# Designing a minibinder against a YybH family protein

The target was a YybH family protein from Sphingobacterium.

Target sequence: MGNLAEKEITSILQEYANSINTARTDMISSFYTEDGLFMPEGFKTLAKAQLLFKRSGNFFERKEFNITYAIENISIDTDYAFVAAAASTSTKDVVSDIVSEKKSQDFFVFRKEAGQWKIFRYMFNNLSTIAS

Starting binder sequence: MKKKNKFMSQSEFYSFFVADAIFNDVYEEAVKELEKKGLEKKIEKVEKKLDKLFDEFEEAVDKYEDFPKAVKKFEKAANKVLKKVKKQ

All structures and binding outcomes here came from computer prediction, with nothing measured in the lab.

## K4R/F7N/S15A/A21I

In the binder's N-terminal loop, K4 grazed target V94 and F7 lay against target T91, S100 and K102. In helix 1, S15 touched target F43, and A21 met target L46 and Q50.

Incorporating K4R/F7N/S15A/A21I was predicted to reduce affinity sharply relative to the starting design, which remained the parent. The mutant had no reliable placement on the target. Losing the F7 ring or crowding position 21 may have mattered, but the changes were not separated.

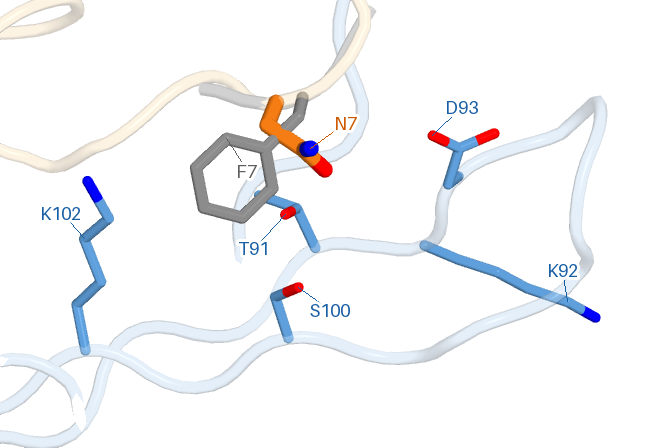
F7N overlaid on the parent's pose near target T91, S100 and K102, with the old side chain gray, the new one orange and target residues blue. Here and below, any dashes link polar atoms that lie close in one sampled model; the description keeps to bonds found in a majority of the models.

## E58R

Binder E58, in helix 2, formed a salt bridge with target R62, and this change reversed its charge.

Here is what E58R did to the binder: it left predicted affinity about the same, so the parent stayed. The arginine rested on target N58, close to the like charge of R62, while binder K6 and M8 gained backbone hydrogen bonds to target E64. Either the salt bridge contributed little or those bonds offset its loss.

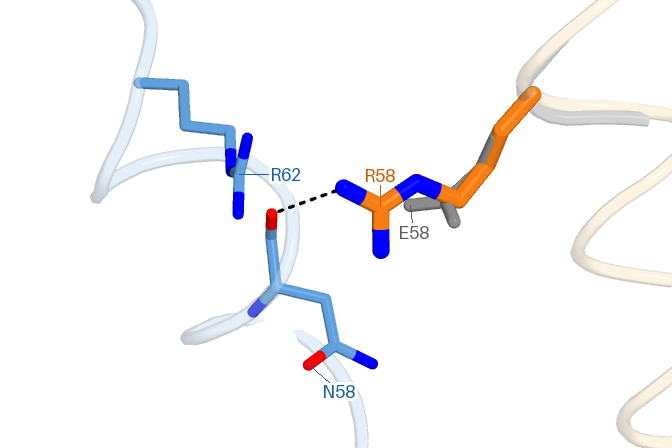
E58R beside target N58 and R62.

## F7L/E12R/V18E/N24E

Binder F7 lay on target T91, S100 and K102. Along helix 1, E12 paired with target K63, V18 sat against target F43, K44 and L46, and N24 touched target L52.

With F7L/E12R/V18E/N24E in place, modelled binding fell steeply, and the mutant was dropped. No dependable complex emerged. Possible causes included an arginine facing a lysine and a carboxylate pressed against the largely nonpolar surface around position 18.

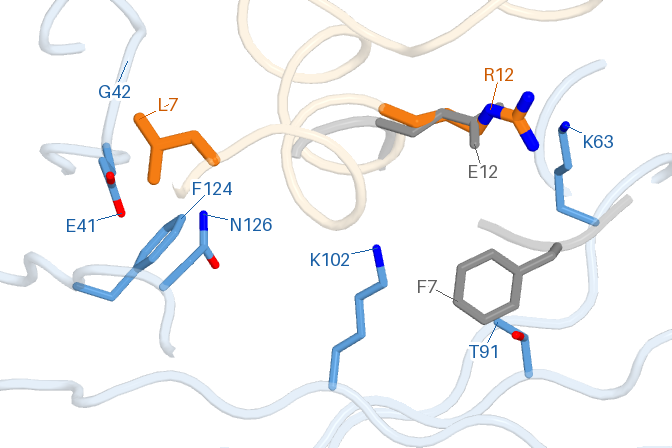
F7L and E12R overlaid on the parent's pose near target K63, T91 and K102.

## K6Y/E58Q

Binder loop residue K6 had no lasting contact with the target, while E58 paired with target R62.

Incorporating K6Y/E58Q was not predicted to alter affinity appreciably, and the parent was retained. Y6 settled against target K63 and D93, whereas Q58 only brushed target N58, F59 and R62. The salt bridge again looked dispensable, although the tyrosine could have compensated.

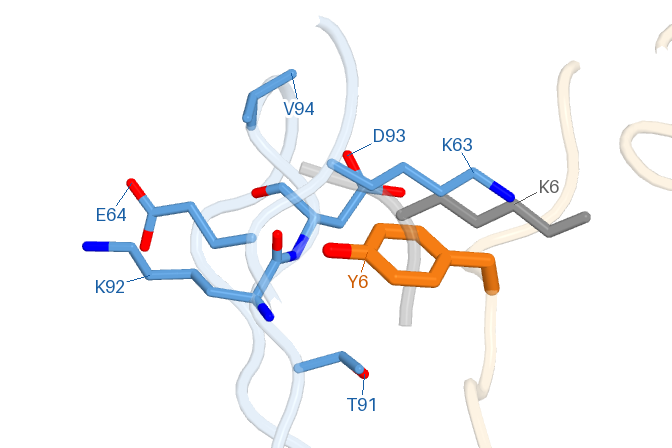
K6Y near target K63 and D93, with the parent overlaid on the mutant's pose.

## K4L/N5T/V71R/E75D

Binder K4 and N5 lay by target V94, K4 only marginally. In helix 3, V71 touched target F43 and E75 formed a salt bridge with target K44.

This combination lowered predicted affinity greatly and was set aside. Its binding position was uncertain. A long, charged arginine may have fitted poorly where valine met F43, and the shorter aspartate may have fallen short of K44.

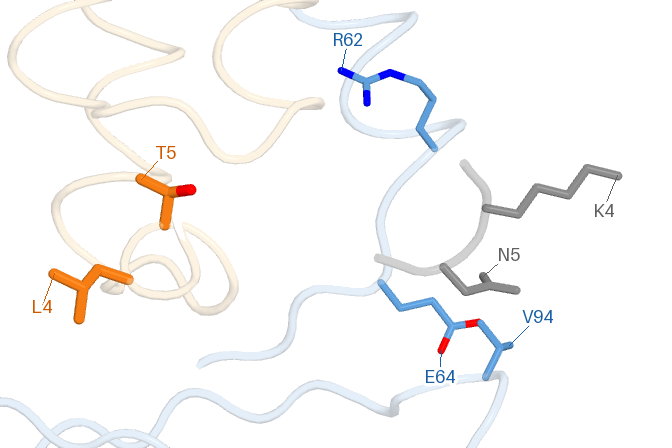
K4L and N5T overlaid on the parent's pose near target R62, E64 and V94.

## K6A

This change trimmed binder K6, which made no consistent target contact, to a methyl group.

With K6A in place, computed binding stayed roughly level, and the parent was unchanged. Alanine found no stable contact either. Together with the tyrosine mutant, this suggested that position 6 tolerated quite different side chains.

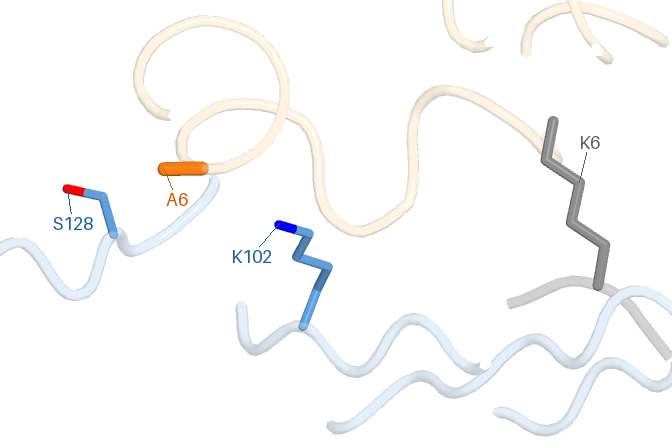
K6A with target K102 and S128, the parent overlaid on the mutant's pose.

## S9E/Q10E/V18M/D51L

Binder S9 touched target K102. Q10, at the start of helix 1, lay among target I67, T89 and F124 and hydrogen-bonded to target S104. V18 met target F43, K44 and L46, and helix 2 residue D51 paired with target R55.

Incorporating S9E/Q10E/V18M/D51L was expected to reduce affinity severely, so none of these changes was kept. The complex could not be placed reliably. One plausible cost was putting a charge in the partly nonpolar site that had held glutamine's neutral amide.

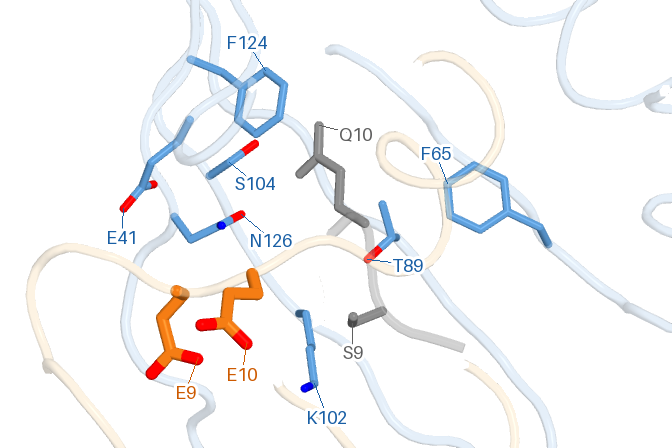
Q10E and S9E overlaid on the parent's pose near target T89, K102, S104 and F124.

## E58D

Binder E58, the partner of target R62, was shortened by one methylene while keeping its charge.

The modelled affinity was essentially unchanged, and the parent stayed. D58 preserved the salt bridge. Since acidic, neutral and basic residues had all fared similarly, charge at position 58 appeared to matter little.

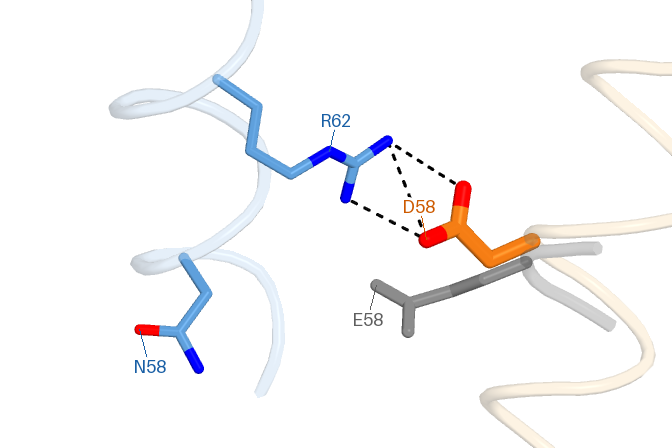
E58D beside target N58 and R62.

## N5M/I22Y/N24E/P68L

Binder N5 touched target V94, and helix 1 residues I22 and N24 met target K44 and L52, respectively. P68, in helix 3, rested on target G42 and F43.

With N5M/I22Y/N24E/P68L in place, predicted binding dropped far below that of the parent, which was kept. No trustworthy arrangement was found. Larger side chains at 22 and 68 may have crowded the target's loop around F43, though any of the changes could have been responsible.

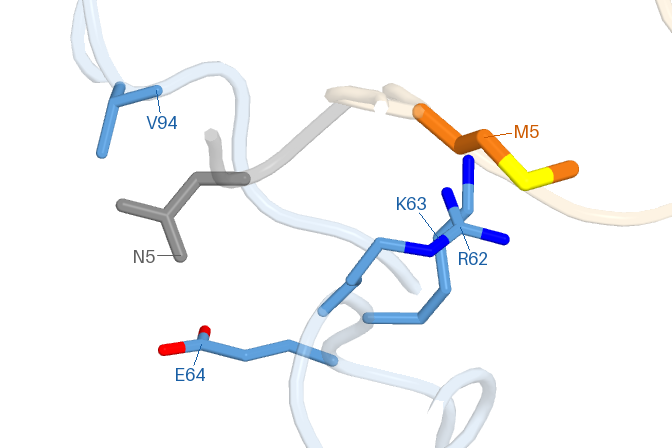
N5M overlaid on the parent's pose near target R62, K63, E64 and V94.

## A21R/F67Y

Binder A21 sat against target L46 and Q50, and F67, in helix 3, touched target F43.

Incorporating A21R/F67Y was predicted to weaken binding drastically, and the pair was discarded. The mutant's position on the target was unresolved. As with A21I, a larger residue may have lacked room at 21, but the added hydroxyl at 67 could not be excluded.

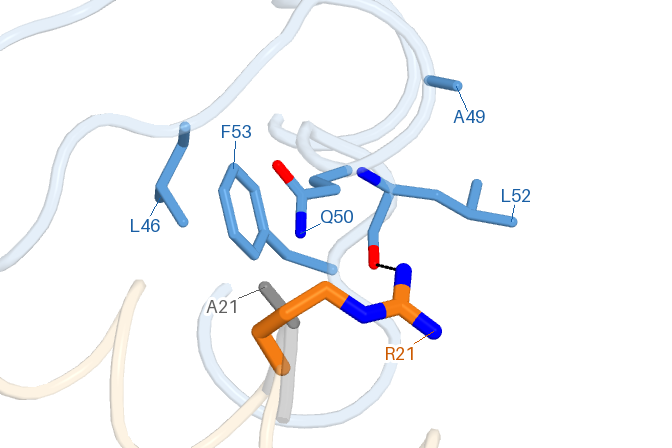
A21R near target L46, Q50 and F53.

## D20V

Binder D20, in helix 1, lay against target F53 and hydrogen-bonded to the backbone of target F53, K54 and R55.

Here is what D20V did: it lowered predicted affinity, so aspartate stayed. Valine still touched F53 but could not form the hydrogen bonds. Binder F7 gained target K92, while binder M8, N24 and F54 lost target F65, L52 and R55, respectively. The carboxylate had probably anchored helix 1 to this stretch of backbone.

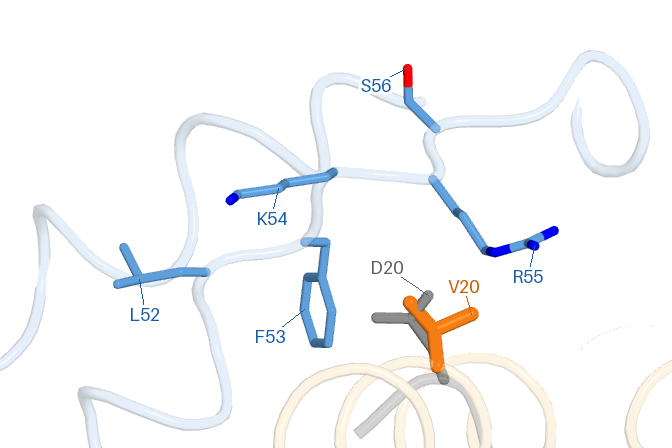
D20V beside target F53, K54 and R55.

## D20E

This change lengthened binder D20 while keeping the carboxylate that bonded to the backbone of target F53, K54 and R55.

With D20E in place, computed binding fell, and the parent again stayed. Glutamate lay against target F53 to R55 and bonded to the backbone of K54, R55 and S56, as well as the S56 side chain. Binder N24 lost target L52. These contacts did not explain the decline, but both changes at 20 suggested a need for aspartate's short reach as well as its charge.

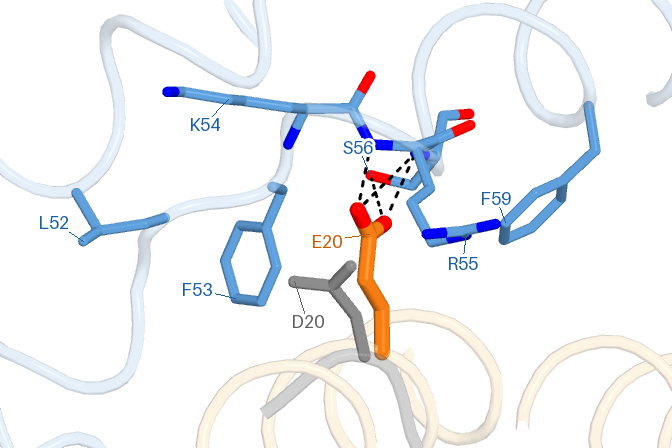
E20 of the D20E mutant beside target F53, K54, R55 and S56.

## Y14F

Binder Y14, in helix 1, rested against target F38 and F124. The change removed only its hydroxyl.

Incorporating Y14F was predicted to boost affinity, and this mutant became the parent. F14 kept both aromatic partners as the binder shifted. Binder E12 gained target F59, F16 gained target F53, and E58 bonded to target N58, while M8 and N24 lost contacts. Burying a hydroxyl without a partner is costly, so the plain ring probably suited this hydrophobic site better.

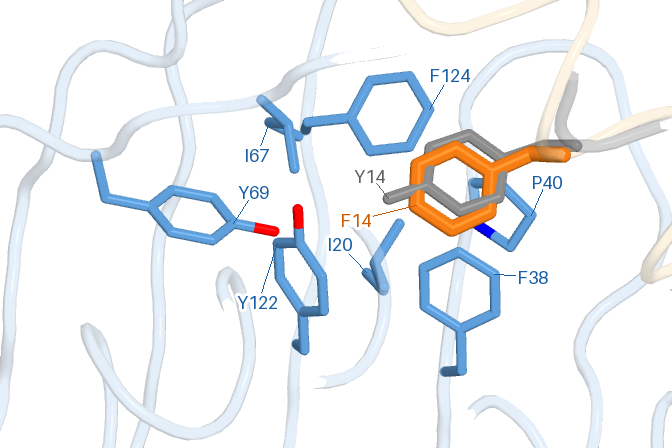
Y14F among target I20, F38, Y122 and F124.

## E12K/F17L

In the new parent, binder E12 touched target F59 and formed a salt bridge with target K63. F17, further along helix 1, nestled among target I28, F38, L51 and F53.

This pair lowered modelled affinity sharply and was not kept. K12 touched only F59, and L17 exchanged I28 for target L46. Binder D51 regained its bridge to target R55, but F13, F16 and D20 each lost contact area. Leucine may have underfilled the aromatic site, or lysine may have been repelled by K63.

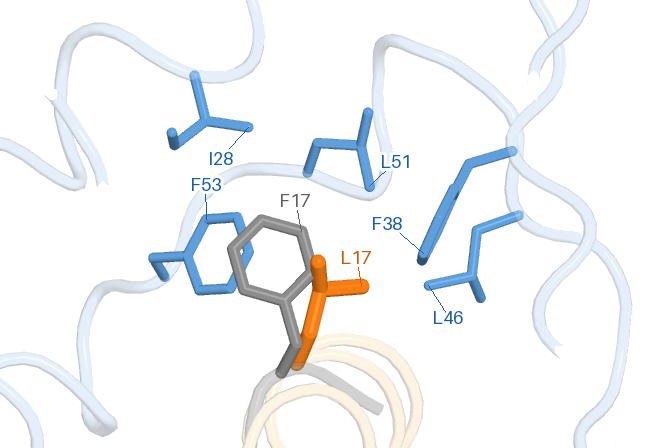
F17L among target I28, F38, L46, L51 and F53.

## S11D/S15E/A21F/F54Y

Binder S11 and S15, in helix 1, both touched target F43, and A21 met target L46 and Q50. F54, in helix 2, lay on target R55 and N58.

With S11D/S15E/A21F/F54Y in place, expected binding fell heavily, leaving Y14F as the parent. No credible complex was obtained. Acids beside the F43 ring may have been unfavorable. Every enlargement of A21 had also accompanied a large predicted loss, although never as a lone change.

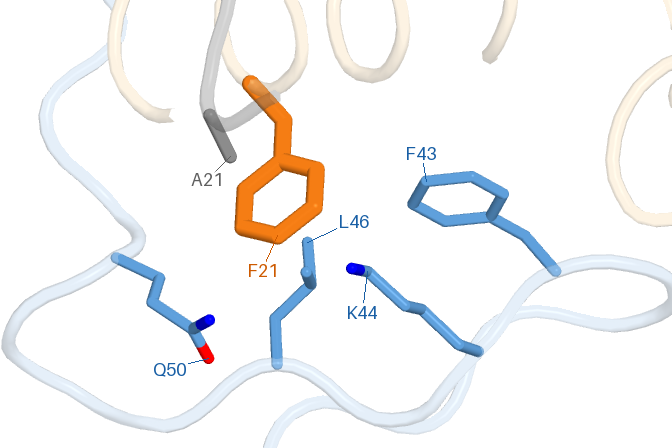
A21F near target F43, K44, L46 and Q50.

## I22W

Binder I22 lay against target K44, and this change replaced its branched chain with a broad indole ring.

Incorporating I22W was predicted to reduce affinity greatly, so isoleucine stayed. Tryptophan scarcely reached K44, and the binder moved. Binder F13 and F16 left target F53, and E12 left target F59, while F16 gained target S56 and both F16 and F17 gained target F60. The ring probably did not fit where isoleucine had, disturbing the seating of helix 1.

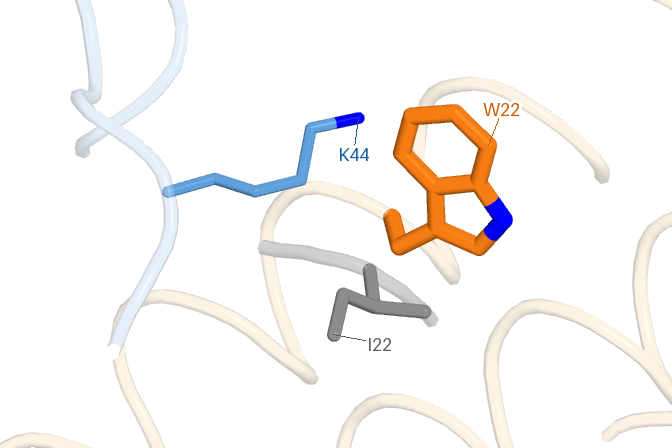
I22W beside target K44.

## S9T/E12D/F13A/F16V

Binder loop residue S9 touched target K102, and E12 met target F59 and K63. In helix 1, F13 contacted target I20, F53, F59, F60 and F65, while F16 lay on target F53, N58 and F59.

Here is what S9T/E12D/F13A/F16V did: it raised predicted affinity, and the mutant became the parent. The binder shifted, with T9 hydrogen-bonding to target N126, A13 touching target F65, and V16 meeting target S56 and F59. D12 had no persistent contact. Binder M8 gained target F59, K63 and T91, although F17 lost target I28 and L51, and D20 lost its bond to the F53 backbone.

Removing two bulky rings may have let helix 1 settle better against a surface already rich in aromatics. No single change could be credited.

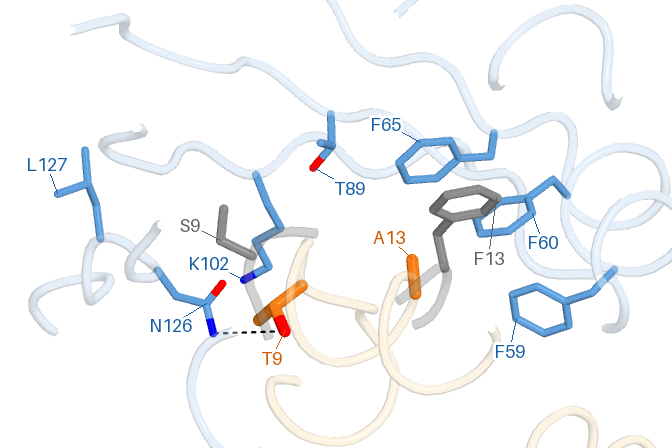
S9T and F13A near target F59, F60, F65, K102 and N126.

## F54W/Y64E

Binder F54 rested on target R55, and Y64, in the loop after helix 2, hydrogen-bonded to target D93.

With F54W/Y64E in place, predicted binding rose, and both changes were carried forward. W54 stayed on R55, while E64 formed a salt bridge with target K63 despite lying near the like-charged target D93. Binder D62 exchanged its salt bridge to K63 for a backbone hydrogen bond, Q10 gained packing against target S104, and N24 lost target L52. A broader ring against arginine, the new charge pair, or both may have helped.

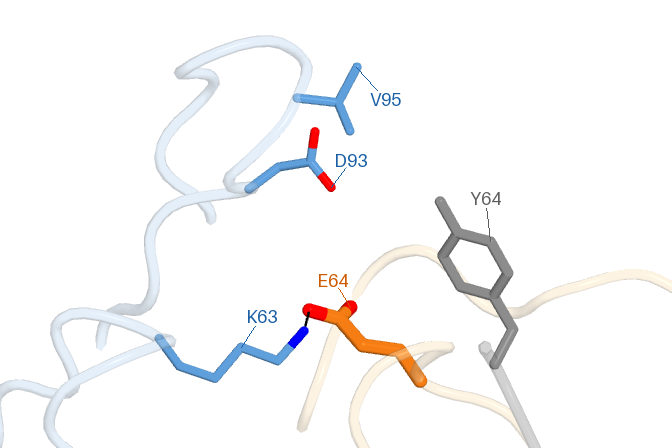
Y64E near target K63, D93 and V95.

## The best design

The best design combined Y14F, S9T/E12D/F13A/F16V and F54W/Y64E. It was predicted to bind far better than the starting design, with a confidently modelled interface.

Final binder sequence: MKKKNKFMTQSDAFSVFVADAIFNDVYEEAVKELEKKGLEKKIEKVEKKLDKLWDEFEEAVDKEEDFPKAVKKFEKAANKVLKKVKKQ

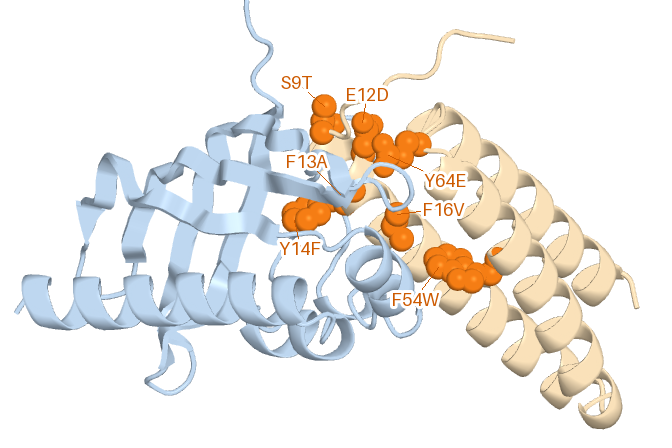
The final complex, with the target pale blue, the binder pale orange and side chains that differ from the start as orange spheres.

## What this target wants from a binder

The predictions favored an interface carried by helix 1. Binder F14 and F17 filled the hydrophobic surface around target I20, F38 and F60, and position 14 did better without a hydroxyl. Small residues at 13 and 16 were favored as part of a group of changes. Polar anchors flanked this core: binder T9, Q10 and S11 bonded to the target's strands at S104, D106, Y122 and N126, while D20 gripped the backbone from target K54 to S56.

At the edges, the favored design had a large aromatic at binder position 54 against target R55 and an acid at 64 beside target K63. Binder positions 6 and 58 were permissive.

The clearest things to avoid were tryptophan at binder position 22 and valine or glutamate at 20. On evidence from combined changes only, the predictions also argued against enlarging A21, replacing F7, putting a positive charge at 12, or placing charged side chains against target F43.